Q: The target is a DNA binding protein with this sequence: MNATEMLNHILGLDRSDEERSADYHATGDKAFASADDLIAQARELMATDPYKAEELLNLAESRVAQARNYWAR
The starting binder is an antibody Fv, numbered sequentially along each chain: VH: QVQLVQSGAEVKKPGSSVKVSCKASGYTFTSYNISWVRQAPGQGLEWIGGILALDDFTNYNAKFQGRVTITVDKSTTTAYMELSSLRSEDTAVYFCARGDFSGGSDGMDVWGQGTTVTVSS VL: DIQMTQSPSSLSASVGDRVTITCKASDGIGSSLAWYQQKPGKAPKFLIYAASNLASGVPDRFSGSGSGTDFTLTISSLQPEDFATYFCQQYDLAPFTFGQGTKLEIK
Where do they meet?

A: Nothing here is measured: structures and binding effects alike are computed. The site is largely helical. Heavy CDR-H2 lies against target Lys30, Ser34, Leu38, Leu56, Leu59 and Arg63, and CDR-H3 also reaches Leu59. Light CDR-L1 sits near target Asn8, Arg15 and Arg20, while CDR-L3 meets Asp23, Tyr24, Tyr70 and Arg73.

Q: How would you classify binding after heavy phenylalanine 101 to isoleucine with light glycine 28 to tyrosine: increased, decreased or unchanged?

A: About unchanged, by prediction. In CDR-H3, isoleucine rests on target Leu59 as phenylalanine does. In CDR-L1, Tyr28 loses glycine's backbone hydrogen bond to target Arg20 and only grazes that area. The starting design remains the baseline.

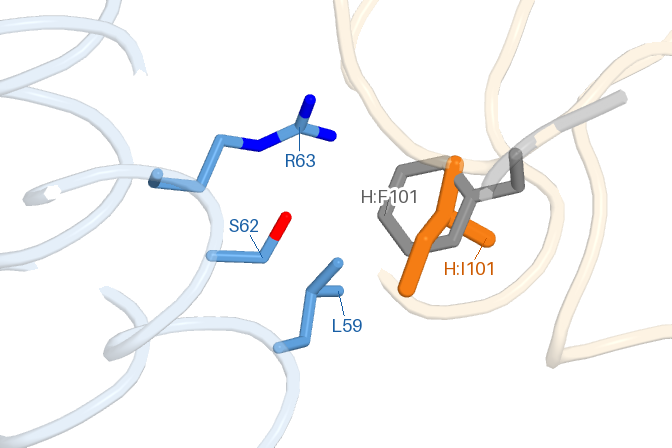
Heavy phenylalanine 101 (gray) to isoleucine (orange), with target Leu59, Ser62 and Arg63 (blue). Only one of the repeated predictions is pictured each time, with dashes for its possible hydrogen bonds; the text counts only contacts that most of the models share.

Q: Say we engineer in light alanine 94 to isoleucine. Gain, loss or no real change?

A: A large predicted gain. In CDR-L3, alanine has no stable contact, whereas isoleucine packs against target Thr27 and Tyr70 and makes a backbone hydrogen bond to Tyr70. The larger hydrophobic group probably anchors the loop. The pose shifts: light Asp92 leaves target Tyr24 and bonds to Asn69, light Leu93 reaches target Tyr70, heavy Phe57 reaches target Ala31, and light Asp27 loses its salt bridge to target Arg20. This mutant becomes the baseline.

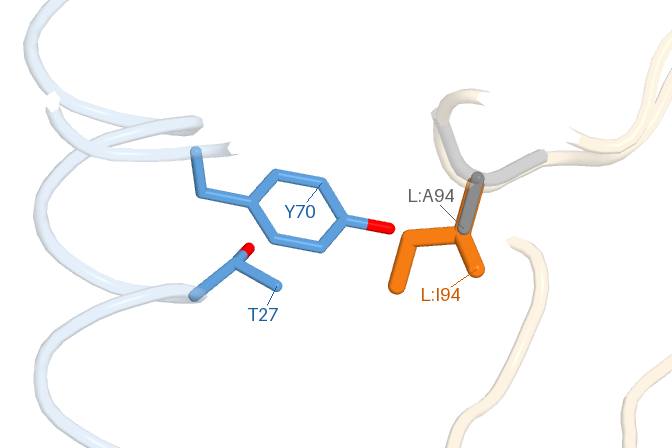
Light alanine 94 to isoleucine by target Thr27 and Tyr70, with the old binder overlaid on the new pose.

Q: Could light isoleucine 94 to tyrosine cost the binder some grip?

A: No, the modelled grip stays about the same. Tyrosine keeps the contacts with target Thr27 and Tyr70 and adds a hydrogen bond to Gln66. Filling the space seems to matter more than that extra bond. The baseline keeps isoleucine.

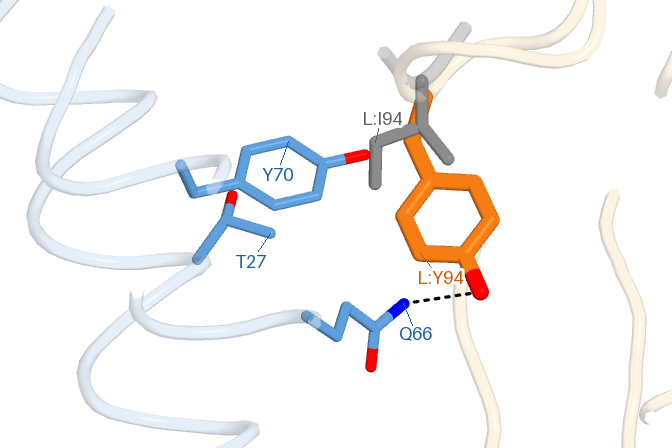
Light isoleucine 94 to tyrosine, with target Thr27, Gln66 and Tyr70.

Q: Would I regret ordering heavy asparagine 59 to glutamine with light leucine 93 to isoleucine?

A: Probably; predicted binding gets worse. In CDR-H2, the longer amide loses the hydrogen bond to target Lys30. Light Leu93 lies against target Tyr24, Tyr70 and Arg73, but isoleucine meets Asp23 and Tyr24 in a shifted pose. Either substitution could be responsible, and neither is kept.

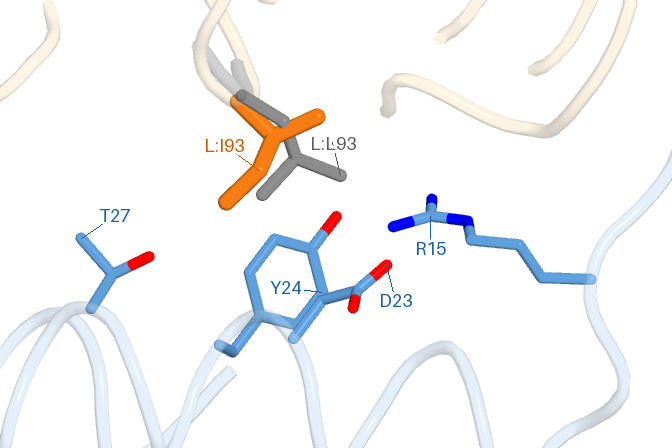
Light leucine 93 to isoleucine near target Asp23 and Tyr24, with the old binder overlaid on the new pose.

Q: Is binding increased, decreased or unchanged by light isoleucine 94 to valine?

A: Greatly decreased, in the prediction. Valine, like alanine, holds no lasting contact with target Thr27 or Tyr70. Though only one carbon smaller than isoleucine, it apparently lacks the reach that isoleucine and tyrosine share. Isoleucine stays.

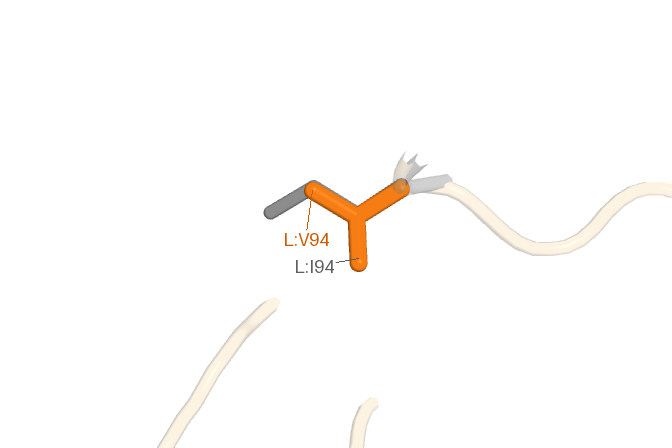
Light isoleucine 94 to valine, with the old binder overlaid on the new pose.

Q: Suppose we combine heavy phenylalanine 57 to serine with heavy asparagine 59 to glutamate. Gain, loss or no real change?

A: A large computed loss. In the baseline, Phe57 covers target Lys30, Ala31, Ser34 and Arg63, and Asn59 bonds to Lys30. The mutant cannot be placed reliably, so its contacts are unknown. Losing the ring is a plausible cause, but the substitutions cannot be separated. Both are dropped.

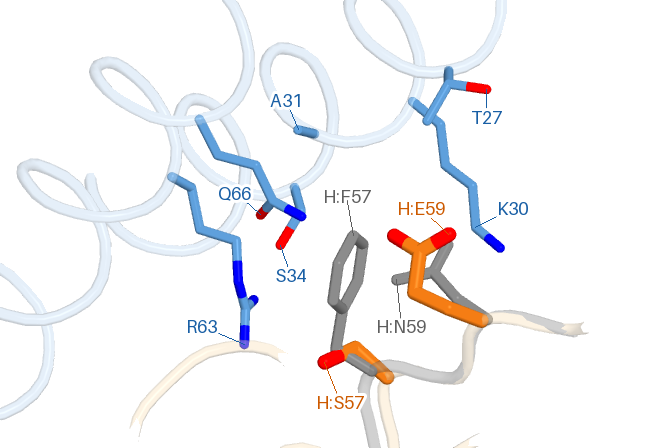
Heavy phenylalanine 57 to serine and asparagine 59 to glutamate, overlaid on the earlier pose near target Lys30, Ser34 and Arg63.

Q: Could heavy leucine 52 to threonine loosen the grip?

A: No, the predicted grip tightens. This CDR-H2 residue still touches target Leu59 and now hydrogen bonds to Arg63, while heavy Leu54 picks up packing against target Leu56. With both a methyl and a hydroxyl, threonine seems suited to a spot where hydrophobic surface borders a charge. This mutant is the new baseline.

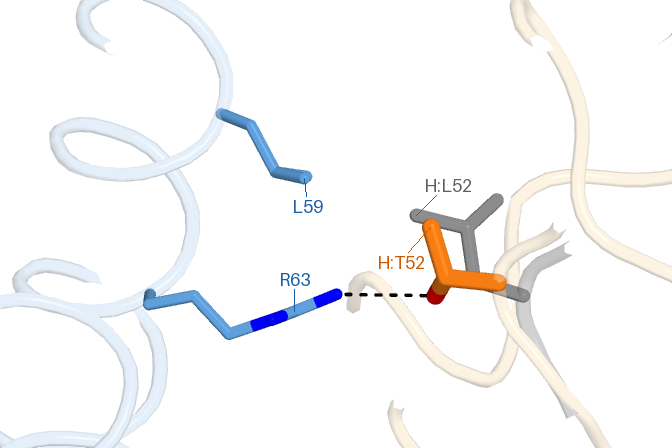
Heavy leucine 52 to threonine, with target Leu59 and Arg63.

Q: Is light aspartate 27 to glutamine something I'd regret ordering?

A: Probably; binding is expected to weaken. In the baseline pose, this CDR-L1 aspartate forms a salt bridge with target Arg73. Neutral glutamine merely brushes target Tyr24 and Arg73, suggesting that the charge matters here. Aspartate stays.

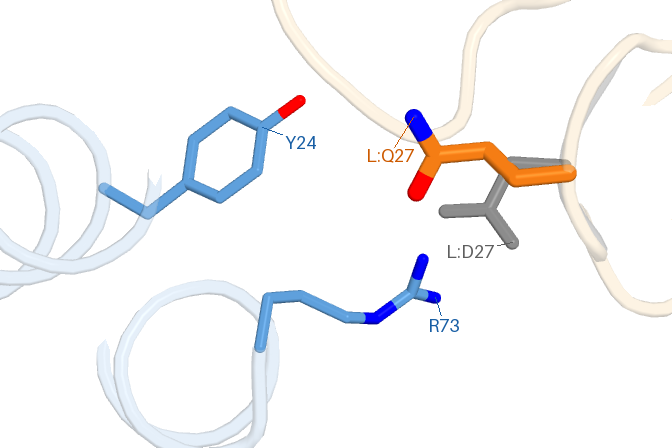
Light aspartate 27 to glutamine, with target Tyr24 and Arg73.

Q: How would you classify the effect on binding of heavy phenylalanine 101 to arginine with heavy serine 102 to alanine?

A: Increased, as modelled. In the baseline's CDR-H3, Phe101 has no persistent contact and Ser102 only skims target Gln66. Arg101 forms a salt bridge with target Glu55 and lies against Leu59, a natural fit for a charged tip on a long aliphatic stem. Ala102 makes a backbone hydrogen bond to target Gln66. Either could contribute, and both enter the baseline.

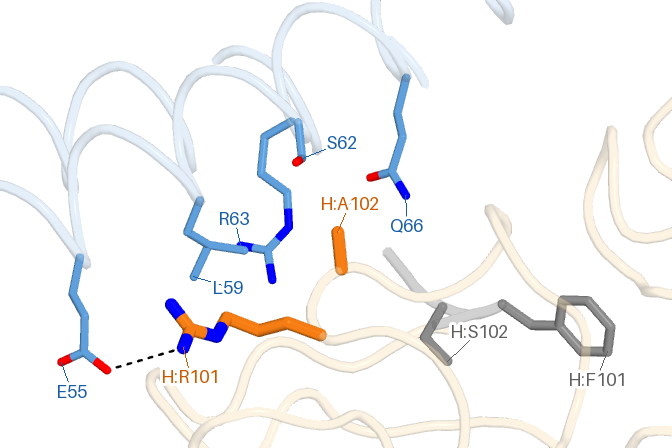
Heavy phenylalanine 101 to arginine and serine 102 to alanine by target Glu55, Leu59 and Gln66, with the old binder overlaid on the new pose.

Q: Say we introduce light aspartate 92 to histidine and light phenylalanine 96 to proline. Gain, loss or no real change?

A: A large predicted loss. His92 keeps the hydrogen bonds to target Asn69 but trades the Arg73 salt bridge for packing. Pro96 loses phenylalanine's faint touch on target Tyr70. Heavy Gly103 also loses its backbone bond to target Gln66, and light Ile94 leaves target Thr27. Proline may distort CDR-L3, though histidine could also be responsible. The baseline stands.

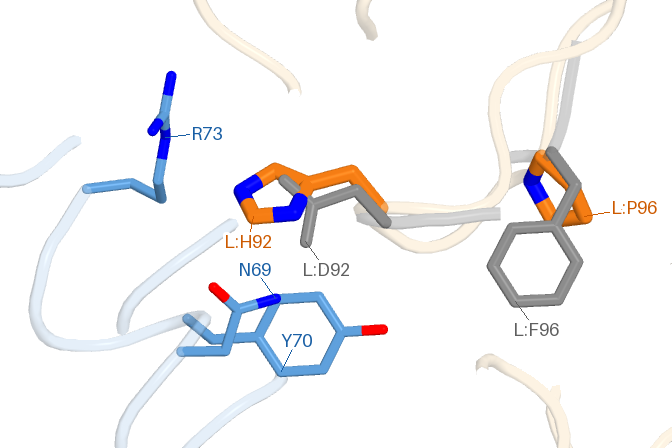
Light aspartate 92 to histidine and phenylalanine 96 to proline, with target Asn69, Tyr70 and Arg73.

Q: Could heavy phenylalanine 57 to serine with heavy asparagine 59 to phenylalanine cost some grip?

A: Yes, the computed grip loosens sharply. Ser57 hydrogen bonds to target Arg63 but lacks the ring's broad packing, and Phe59 gives up the bond to target Lys30 without finding another partner. The pose moves, separating heavy Thr58, heavy Gly103 and light Ile94 from target Lys30, Gln66 and Thr27, respectively. A ring at 59 apparently cannot replace what is lost, and neither substitution is kept.

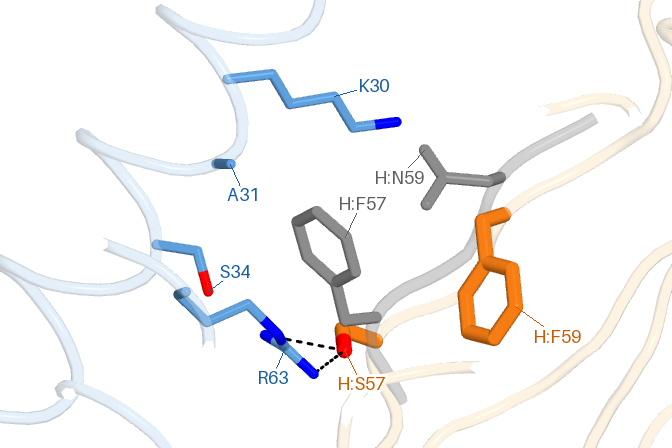
Heavy phenylalanine 57 to serine and asparagine 59 to phenylalanine, with target Lys30, Ala31, Ser34 and Arg63.

Q: Would I regret ordering heavy threonine 58 to arginine?

A: Probably; modelled binding gets worse. This CDR-H2 position keeps its backbone hydrogen bond to target Lys30, so the local contacts do not explain the result. Farther off, heavy Gly103 loses its bond to target Gln66. Threonine stays.

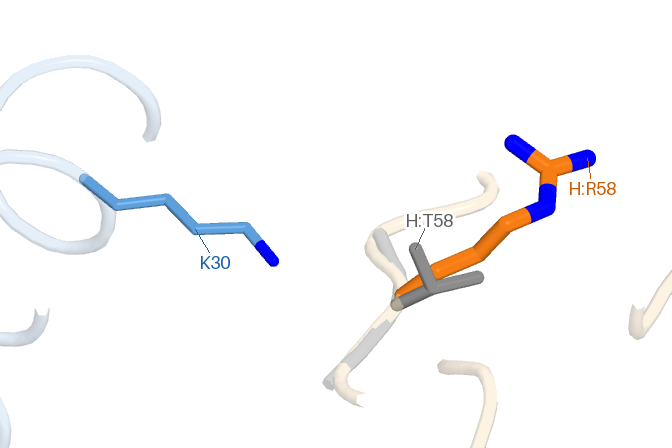
Heavy threonine 58 to arginine, with target Lys30.

Q: Does light aspartate 92 to serine leave binding increased, decreased or unchanged?

A: Essentially unchanged, by prediction. Serine keeps the backbone hydrogen bond to target Asn69 but loses the side-chain bond and the Arg73 salt bridge. Those seem dispensable, so the missing bridge alone is unlikely to explain the histidine and proline mutant. The baseline retains aspartate.

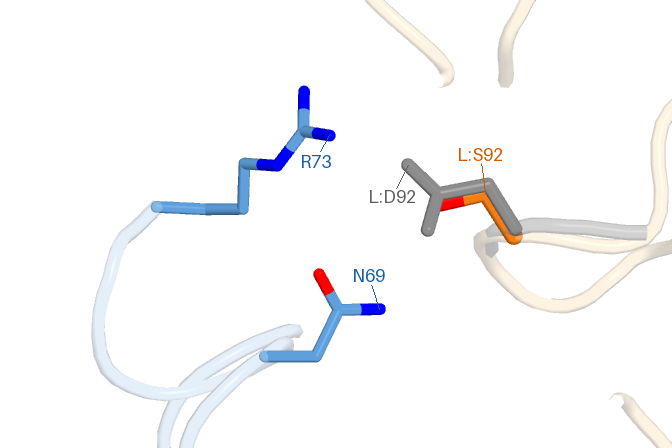
Light aspartate 92 to serine, with target Asn69 and Arg73.

Q: Suppose we make heavy aspartate 55 to tyrosine and heavy asparagine 59 to tyrosine. Gain, loss or no real change?

A: A large loss is predicted. In the baseline's CDR-H2, Asp55 sits against target Leu38 and Leu59 and forms a salt bridge with Arg63, while Asn59 bonds to target Lys30. The mutant has no trustworthy pose. Bulky rings may disrupt these polar pairings, but neither can be singled out. Both are dropped.

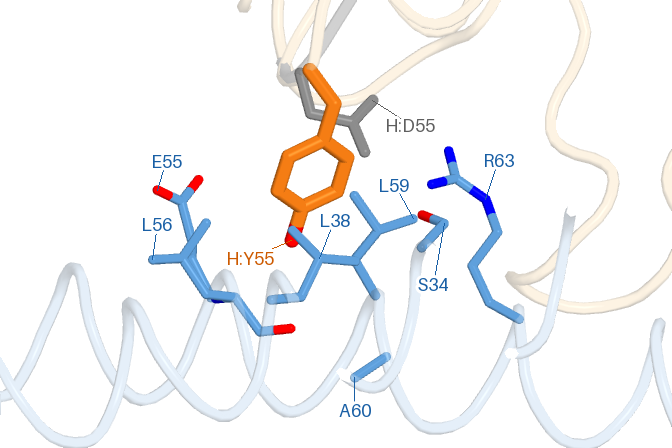
Heavy aspartate 55 to tyrosine, overlaid on the earlier pose near target Leu38, Leu59 and Arg63.

Q: Could heavy phenylalanine 57 to tyrosine weaken the grip?

A: No, the expected grip is much as before. The ring still covers target Lys30, Ser34 and Arg63, and a hydrogen bond to the backbone of target Ala31 replaces the packing there. Either aromatic seems to serve, and phenylalanine stays.

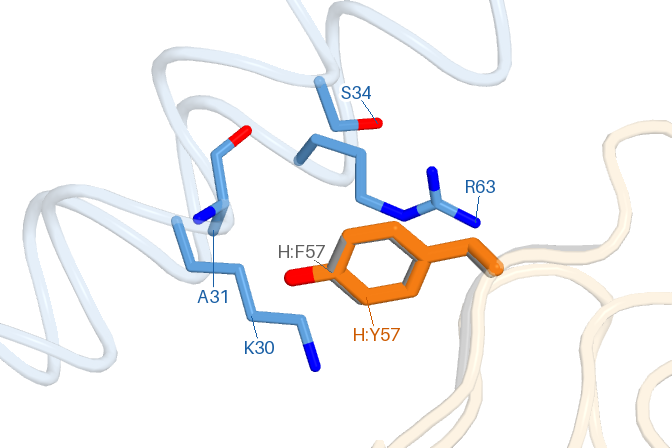
Heavy phenylalanine 57 to tyrosine, with target Lys30, Ala31, Ser34 and Arg63.

Q: Is heavy arginine 101 to tyrosine an order I'd regret?

A: Probably; predicted binding falls. Tyrosine still touches target Leu59 but cannot form the Glu55 salt bridge, and heavy Ala102 and Gly103 lose their backbone bonds to target Gln66. Since alanine is still present, arginine appears to contribute in its own right, perhaps by also positioning the loop. Arginine stays.

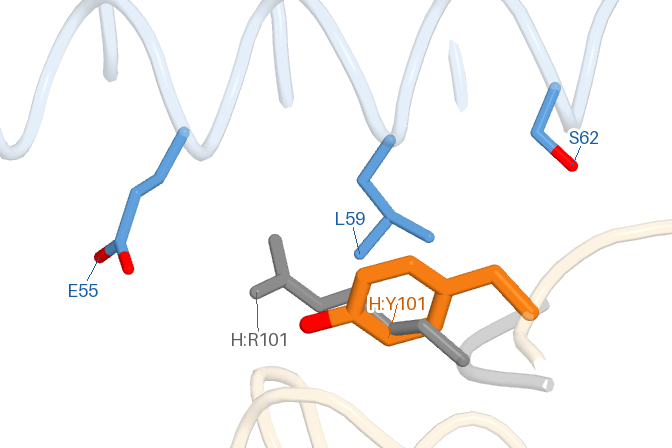
Heavy arginine 101 to tyrosine, with target Glu55, Leu59 and Ser62.

Q: Which design comes out best overall?

A: The one combining light alanine 94 to isoleucine with heavy leucine 52 to threonine, phenylalanine 101 to arginine and serine 102 to alanine. Its interface is confidently modelled, and it is predicted to bind far better than the start. Its sequence is: VH: QVQLVQSGAEVKKPGSSVKVSCKASGYTFTSYNISWVRQAPGQGLEWIGGITALDDFTNYNAKFQGRVTITVDKSTTTAYMELSSLRSEDTAVYFCARGDRAGGSDGMDVWGQGTTVTVSS VL: DIQMTQSPSSLSASVGDRVTITCKASDGIGSSLAWYQQKPGKAPKFLIYAASNLASGVPDRFSGSGSGTDFTLTISSLQPEDFATYFCQQYDLIPFTFGQGTKLEIK

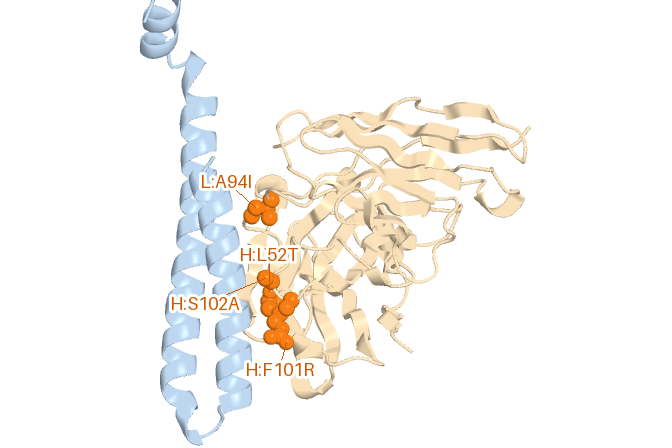
The whole final complex, with the target pale blue, the binder pale orange and the substituted side chains as orange spheres.

Q: What does this target want from a binder?

A: The predictions favor a side chain at light 94 large enough to reach target Thr27 and Tyr70, such as isoleucine or tyrosine. Around target Leu59, they favor packing combined with polar pairing: heavy Thr52 and Asp55 toward target Arg63, and heavy Arg101 toward target Glu55, with the CDR-H3 backbone meeting target Gln66. They also favor an aromatic ring at heavy 57 and aspartate at light 27 facing target Arg73, whereas light 92 can give up its charge for serine.

They argue against alanine or valine at light 94, arginine at heavy 58, tyrosine at heavy 101, and light His92 with Pro96. Every mutant that replaces heavy Asp55 or Asn59, or removes the ring at heavy 57, also fares worse. Those substitutions come only in pairs, so the predictions favor preserving that stretch of CDR-H2 as a whole.